A minibinder against an HPF/RaiA family ribosome-associated protein

A phenylalanine stands out from a helix at the centre of this site, with isoleucines and a leucine nearby and charged side chains around the rim. The target is an HPF/RaiA family ribosome-associated protein from unclassified Desulfobulbaceae, possibly a single domain of it, and the binder is a helical protein of 70 residues. Every structure and effect described here comes from computation, and none is measured.

Target: MSTDIKWGSSSFNGRSKHIISQQMQIFLLRYRAFIMRVRVRFSDVNGPKGGLDKRCMVIAKLRSTGGEITIQSKGIDYLEVFQSSFERLIRSLQRETTKQRQKPIRINRRGQS

Starting binder: QISERWRKMFDQIFGEDYLEALLELMRERGFSKERIDSVEKNYREALRKYRENPDEIEELLEIILDVLNQ

The predicted pose of the binder on its target:
Amino acid sequence: MSTDIKWGSSSFNGRSKHIISQQMQIFLLRYRAFIMRVRVRFSDVNGPKGGLDKRCMVIAKLRSTGGEITIQSKGIDYLEVFQSSFERLIRSLQRETTKQRQKPIRINRRGQS
Amino acid sequence: QISERWRKMFDQIFGEDYLEALLELMRERGFSKERIDSVEKNYREALRKYRENPDEIEELLEIILDVLNQ
């Protein structure tokens, strides 16, 4: 599993980057065998101030299905939008991996024959 | 820094399945059996403390991060 974070703003300090990177590794540990890569993109949605001007987009490419999960969150704080995005990502990963592990016996029993 | 949303998410994530993933990573990285057994024991104790008092999450996180930062 590879990971890539684009911070998008000079307002991130080294401590915030470290905290986010550690939290990402903690949350993805259980899913690292199922993910090919995770990309995280932060942006400031045009600082018109005021409310929800921070954004986090997370794109996870899955190994087994070749599909992608894309999550976006907006809010007033980068750590909060990251955490909200990863909460939603983890729920999606739980759903995908449960489906994979169940491995429904395709109606094609055996053999199909 | 841990919000209520984050705490509820930790309750959902941290458990026996997570512990197994952590121990498997340790085996892949060649940790000694002694260290793996110690982490398993300390994780279970820290998780129990966290479940009894949600403010006690830091010990559990330190155990996990110590492994991840090897």

At the start, W6, M9, F10 and I13 on the binder's first helix surround that phenylalanine, the target's F27. Binder helices 2 and 4 cover the target's I26 and L29, and salt bridges join binder R5 to target E87 and binder E28 to target R32. Each variant is made from, and compared with, the best design so far, called the template. Changes are always to the binder.

Variant 1. Changing L to K at position 61 and L to G at position 65 is predicted to impair binding. In helix 4, L65 lies against the target's Q22 and I26, and L61 grazes I26. Glycine only brushes Q22, and lysine finds no lasting contact. Lost cover over I26 is a likely cost, and glycine may also loosen the helix.

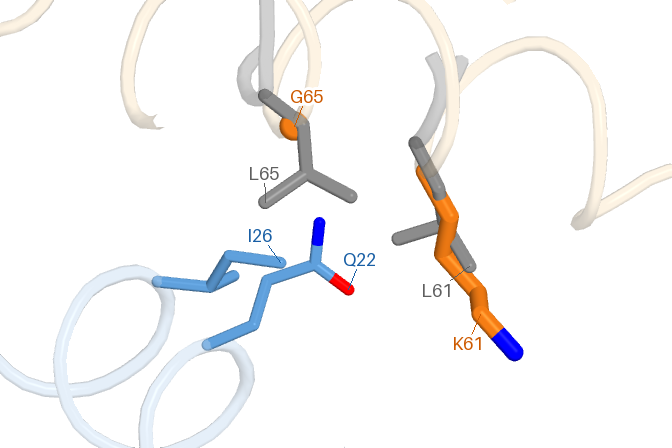
L to K at position 61 and L to G at position 65 near target Q22 and I26, with old side chains gray, new ones orange and target residues blue. Each close-up shows one of several predicted models, with close polar atoms joined by dashes; the text follows the consensus of the predictions, so the two can differ.

Variant 2. With Y to L at position 18, the design scores below the template. This helix 2 tyrosine hydrogen-bonds to the backbone of the target's I26 and rests against I26, L29 and R30. Leucine keeps only L29 and R30, and binder L25 loses touch with L29. Tyrosine's reach and hydroxyl both seem useful, since a shorter, purely nonpolar side chain cannot make that bond.

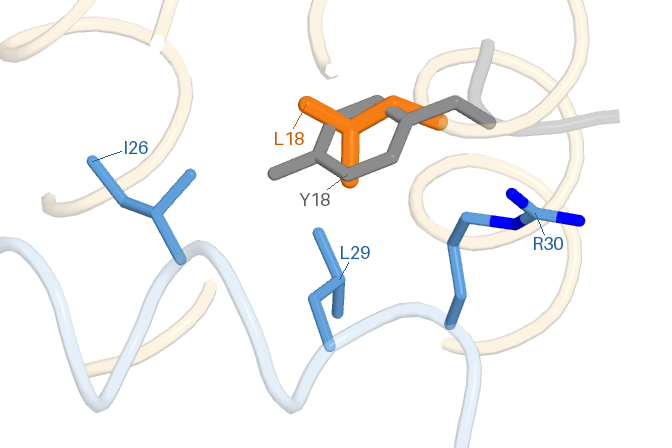
Y to L at position 18, with target I26, L29 and R30.

Variant 3. Y to L at position 18, now with L to Y at position 25, is predicted to diminish binding. Y25 spans the target's L29 and R32, but the backbone hydrogen bond is again missing, and binder F14 and L68 come away from I26. A ring farther along helix 2 apparently cannot replace the one at position 18.

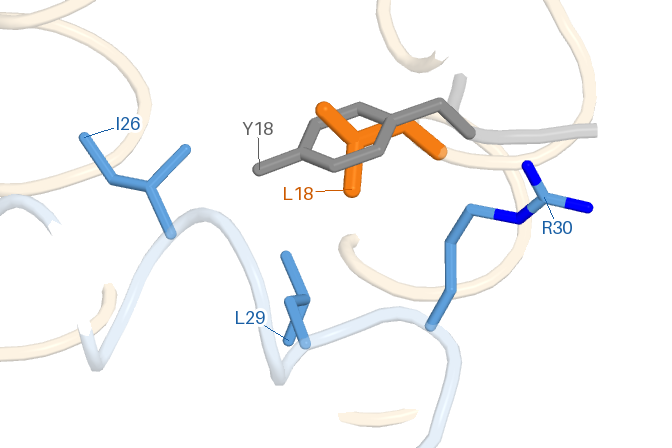
Y to L at position 18 in variant 3, with target I26, L29 and R30.

Variant 4. The combination of A to G at position 21 and E to G at position 28 scores far below the template. A21 only skims the target's L29 and R30, and glycine skims L29 alone. The salt bridge to target R32 disappears, as does binder L25's contact with L29. Two glycines may also destabilize helix 2, so the bridge need not explain the whole drop.

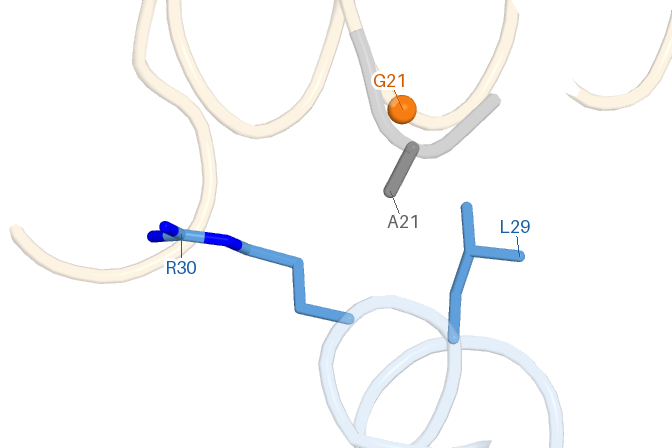
A to G at position 21, with target L29 and R30.

Variant 5. Q to M at position 12 with I to L at position 13 is predicted to improve binding, and this becomes the template. Q12 hardly reaches the target's Q94, whereas methionine lies across I90, R91 and Q94. L13 keeps target F27 and trades I90 for R30, while binder M9 also leaves I90. A flexible nonpolar chain plausibly suits I90 and the carbon stems of its neighbours, though the two changes share the credit.

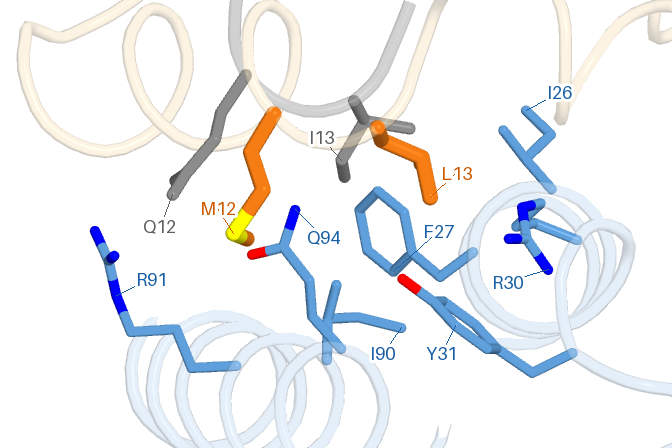
Q to M at position 12 and I to L at position 13, with target residues including F27, R30, I90, R91 and Q94.

Variant 6. Changing L to K at position 22 and N to S at position 69 is predicted to impair binding severely. In the template, L22 on helix 2 meets the target's L29, and N69 on helix 4 grazes Q22. The variant cannot be placed reliably on the target, so its contacts are unknown. A charge at a hydrophobic position is the likelier culprit, but that remains an inference.

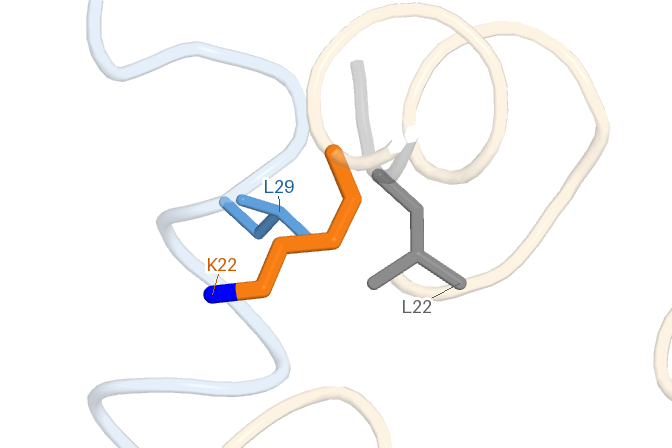
L to K at position 22 near target L29, with the variant laid onto the earlier design's pose.

Variant 7. R to Q at position 5 together with M to F at position 12 scores below the template. The salt bridge to target E87 becomes a neutral hydrogen bond. Phenylalanine keeps target I90 and Q94 but misses R91, and helix 2 loses contacts with the target's L29, R30 and R101. Either the lost charge or the stiffer ring could be responsible.

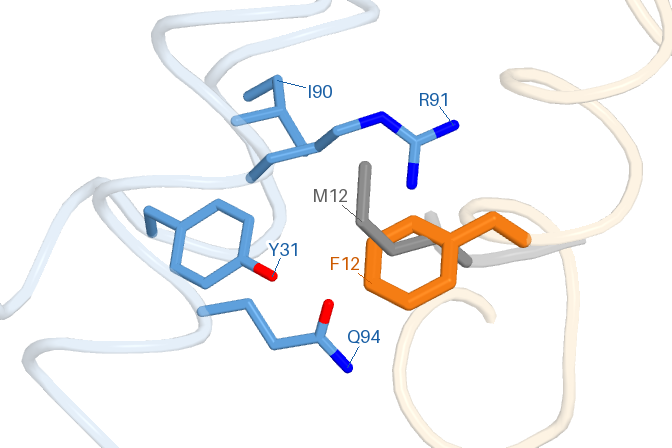
M to F at position 12, with target Y31, I90, R91 and Q94.

Variant 8. Predicted binding diminishes with R to Q at position 5 and E to P at position 20. This time Q5 makes no persistent contact, and binder W6 loses a hydrogen bond to target Q83. Position 20 stays clear of the target, but proline could distort helix 2. Both variants with Q5 fall behind, which suggests a use for the positive charge, though neither isolates it.

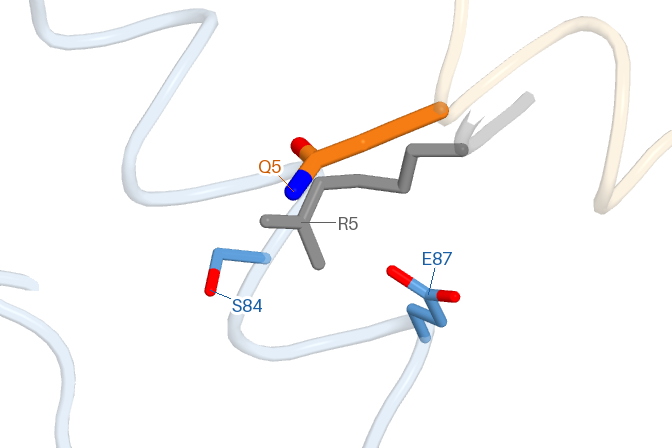
R to Q at position 5, with target S84 and E87.

Variant 9. K to D at position 8 and E to Q at position 24 leave predicted binding about the same, and the template stays. K8 has no regular partner here, and aspartate only just reaches the target's R91. Either residue at position 24 merely brushes target R32. These charges seem too peripheral in this pose to count for much.

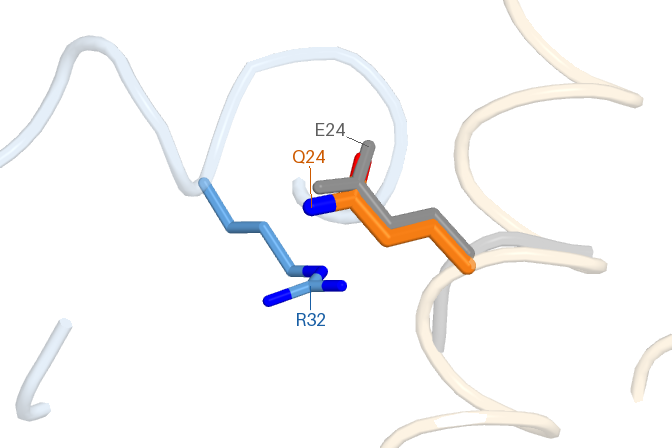
E to Q at position 24, with target R32.

Variant 10. F to Y at position 10 is predicted to boost binding and is carried forward. In the template, F10 makes only glancing contact with the target's F27. Tyrosine settles against that ring and hydrogen-bonds to Q23, while binder W6 gains target F82 and gives up its hydrogen bond to Q83. The added hydroxyl probably helps seat the ring where the hydrophobic patch meets polar surface.

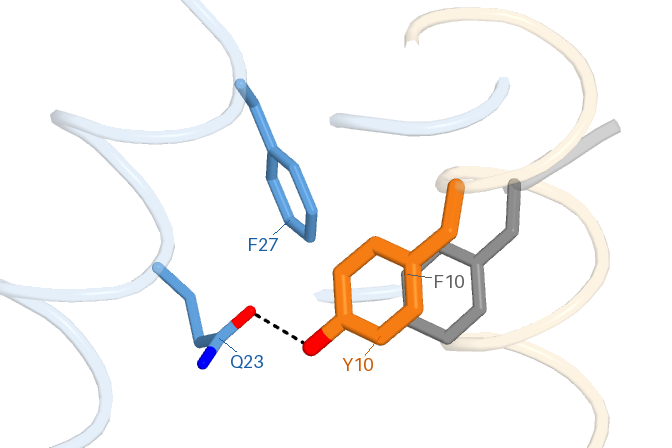
F to Y at position 10, with target Q23 and F27.

Variant 11. A design with Y to Q at position 10 and E to Y at position 28 scores below the template. Glutamine still touches the target's F27 but makes no bond to Q23, and Y28 finds no partner in place of the R32 salt bridge. Binder R5 also moves near the like-charged target R91. Any of these effects could contribute.

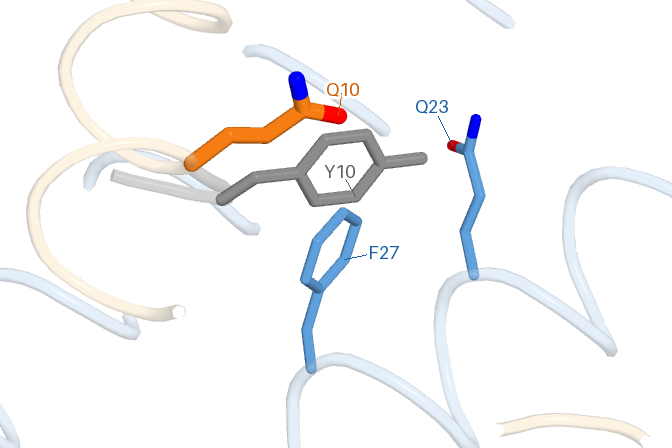
Y to Q at position 10, with target Q23 and F27.

Variant 12. L to Y at position 13 with L to I at position 25 is predicted to diminish binding sharply. L13 now sits against the target's F27 and I90. Tyrosine keeps both, adds R30 and Y31, and hydrogen-bonds to the F27 backbone, while I25 retains target L29 and R32. Elsewhere, contacts are both gained and lost, and they do not explain so large a drop. The ring may be too bulky for its place.

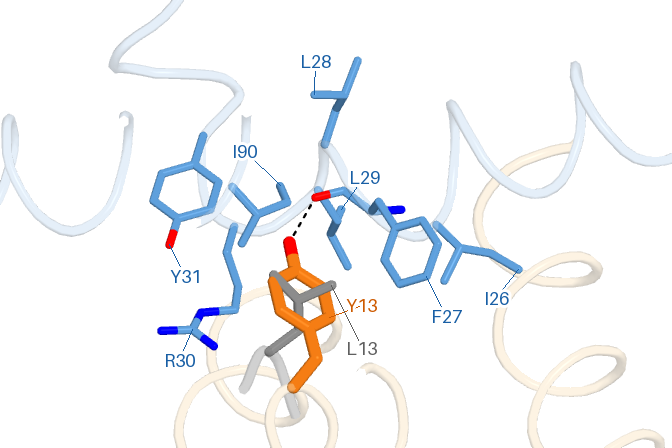
L to Y at position 13, with target residues including F27, R30, Y31 and I90.

Variant 13. W to T at position 6 and L to M at position 65 score level with the template, which is kept. Tryptophan's broad contact with the target's Q23, F27, L79, F82 and Q83 gives way to a hydrogen bond with Q83, and binder Y10 loses its bond to Q23. M65 covers target Q22 and I26 as leucine does. The contacts do not explain this tolerance, and one change could be offsetting the other.

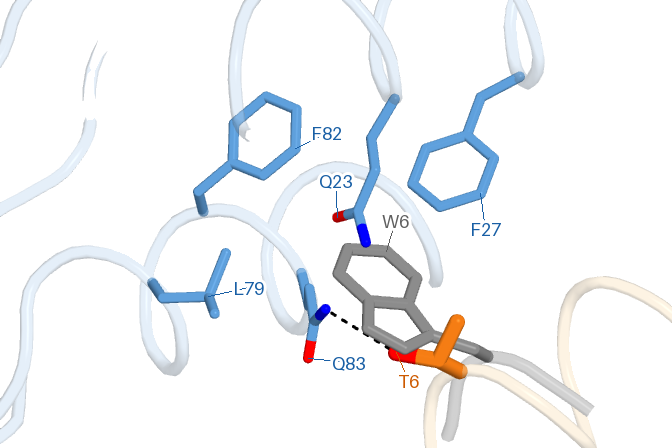
W to T at position 6, with target Q23, F27, L79, F82 and Q83.

Variant 14. With M to G at position 9 and L to K at position 13, the design scores far below the template. M9 lies against the target's F27, F86 and E87, but glycine only grazes Q83. Lysine holds neither of L13's partners, target F27 and I90. The binder shifts, and its W6 leaves F27 too, suggesting that nonpolar side chains here fix the position of helix 1.

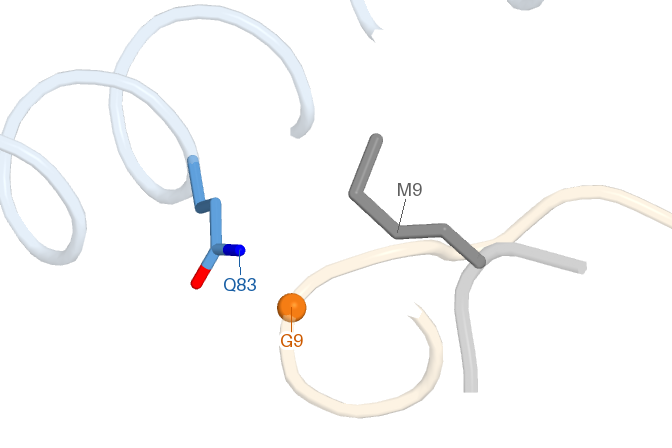
M to G at position 9 near target Q83, with the old binder laid onto the new pose.

Variant 15. E to V at position 24 and E to D at position 28 make little difference to predicted binding and are not kept. Valine drops a faint contact with the target's R32, while aspartate preserves the salt bridge to it. Either length of acidic side chain seems to serve, perhaps because arginine is flexible.

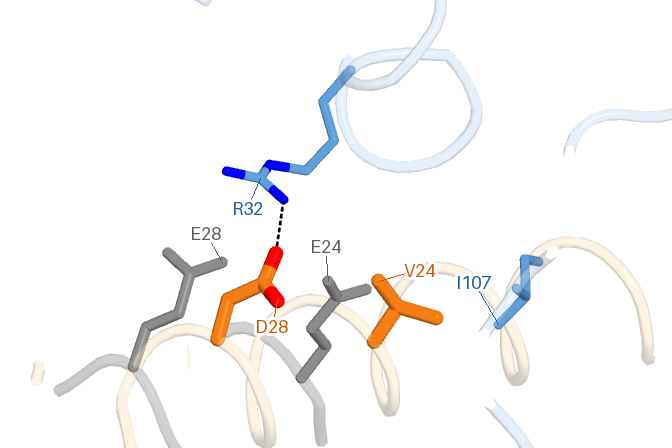
E to V at position 24 and E to D at position 28, with target R32 and I107.

Variant 16. K to R at position 8 scores about even with the template, so lysine stays. In this template K8 forms a salt bridge with the target's E87 while lying near the positive R91. Arginine reproduces both the attraction and the repulsion, consistent with the unchanged outcome.

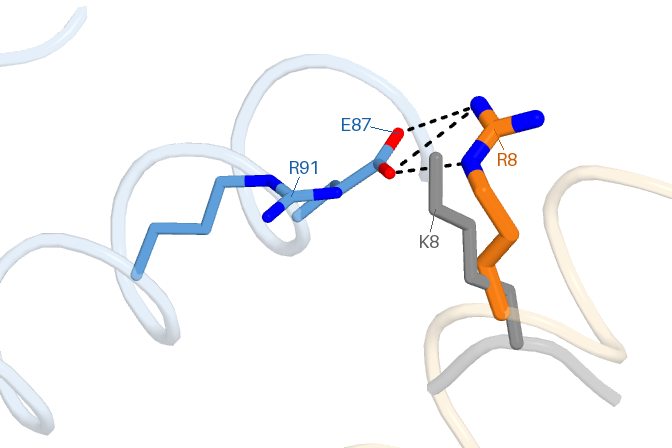
K to R at position 8, with target E87 and R91.

Variant 17. Y to P at position 18 with A to Y at position 21 is predicted to impair binding. Proline loses the backbone bond to the target's I26 and scarcely reaches L29 and R30. Y21 keeps R30 but not L29, both of which alanine touches. Binder E16 gains a salt bridge to R30, yet F14 leaves I26 and L25 leaves L29. As with leucine at position 18, uncovering I26 is a plausible cost.

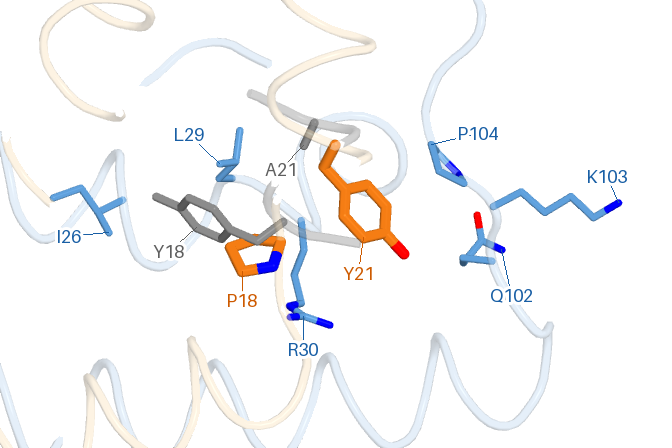
Y to P at position 18 and A to Y at position 21, with target residues including I26, L29 and R30.

Variant 18. I to H at position 2 with A to V at position 21 scores above the template and replaces it. Valine keeps alanine's contacts with the target's L29 and R30 and adds R32, although binder L25 leaves L29. H2 brushes target L79, where isoleucine has no steady contact, and binder R5 gains L79 and a salt bridge to target D77. A slightly larger nonpolar group at position 21 may fill the gap better, but either change could supply the gain.

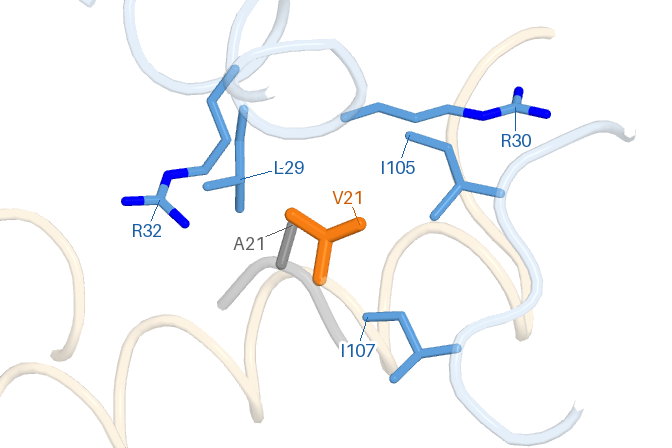
A to V at position 21, with target L29, R30, R32, I105 and I107.

Variant 18 is the best design overall, carrying H2, Y10, M12, L13 and V21. It scores far above the starting binder, and its interface is predicted with confidence.

Final binder: QHSERWRKMYDMLFGEDYLEVLLELMRERGFSKERIDSVEKNYREALRKYRENPDEIEELLEIILDVLNQ

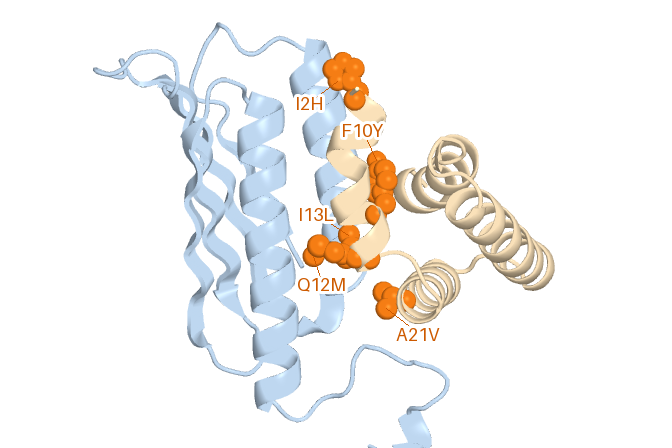
The final complex, with the target pale blue, the binder pale orange and side chains that differ from the start as orange spheres.

The predictions favor a binder that covers the target's I26, F27, L29 and I90 with nonpolar side chains and meets nearby polar groups with tyrosines. The clearest evidence, from single changes, supports binder Y18 reaching the I26 backbone and Y10 lying against F27 beside Q23. Paired changes point to methionine at binder positions 9 and 12, leucine at 13 and 22, valine at 21, and leucine or methionine at 65. Binder W6 makes broad contact but appears replaceable, at least alongside M65.

At the rim, the predictions lean toward arginine at binder position 5, near the target's D77 and E87, and an acidic residue at 28 for target R32, while positions 8 and 24 are tolerant. They argue against glycine or proline in the binding helices, lysine at positions 13 or 22, and large rings at 12, 13 or 21, although each of these is seen only alongside a second change.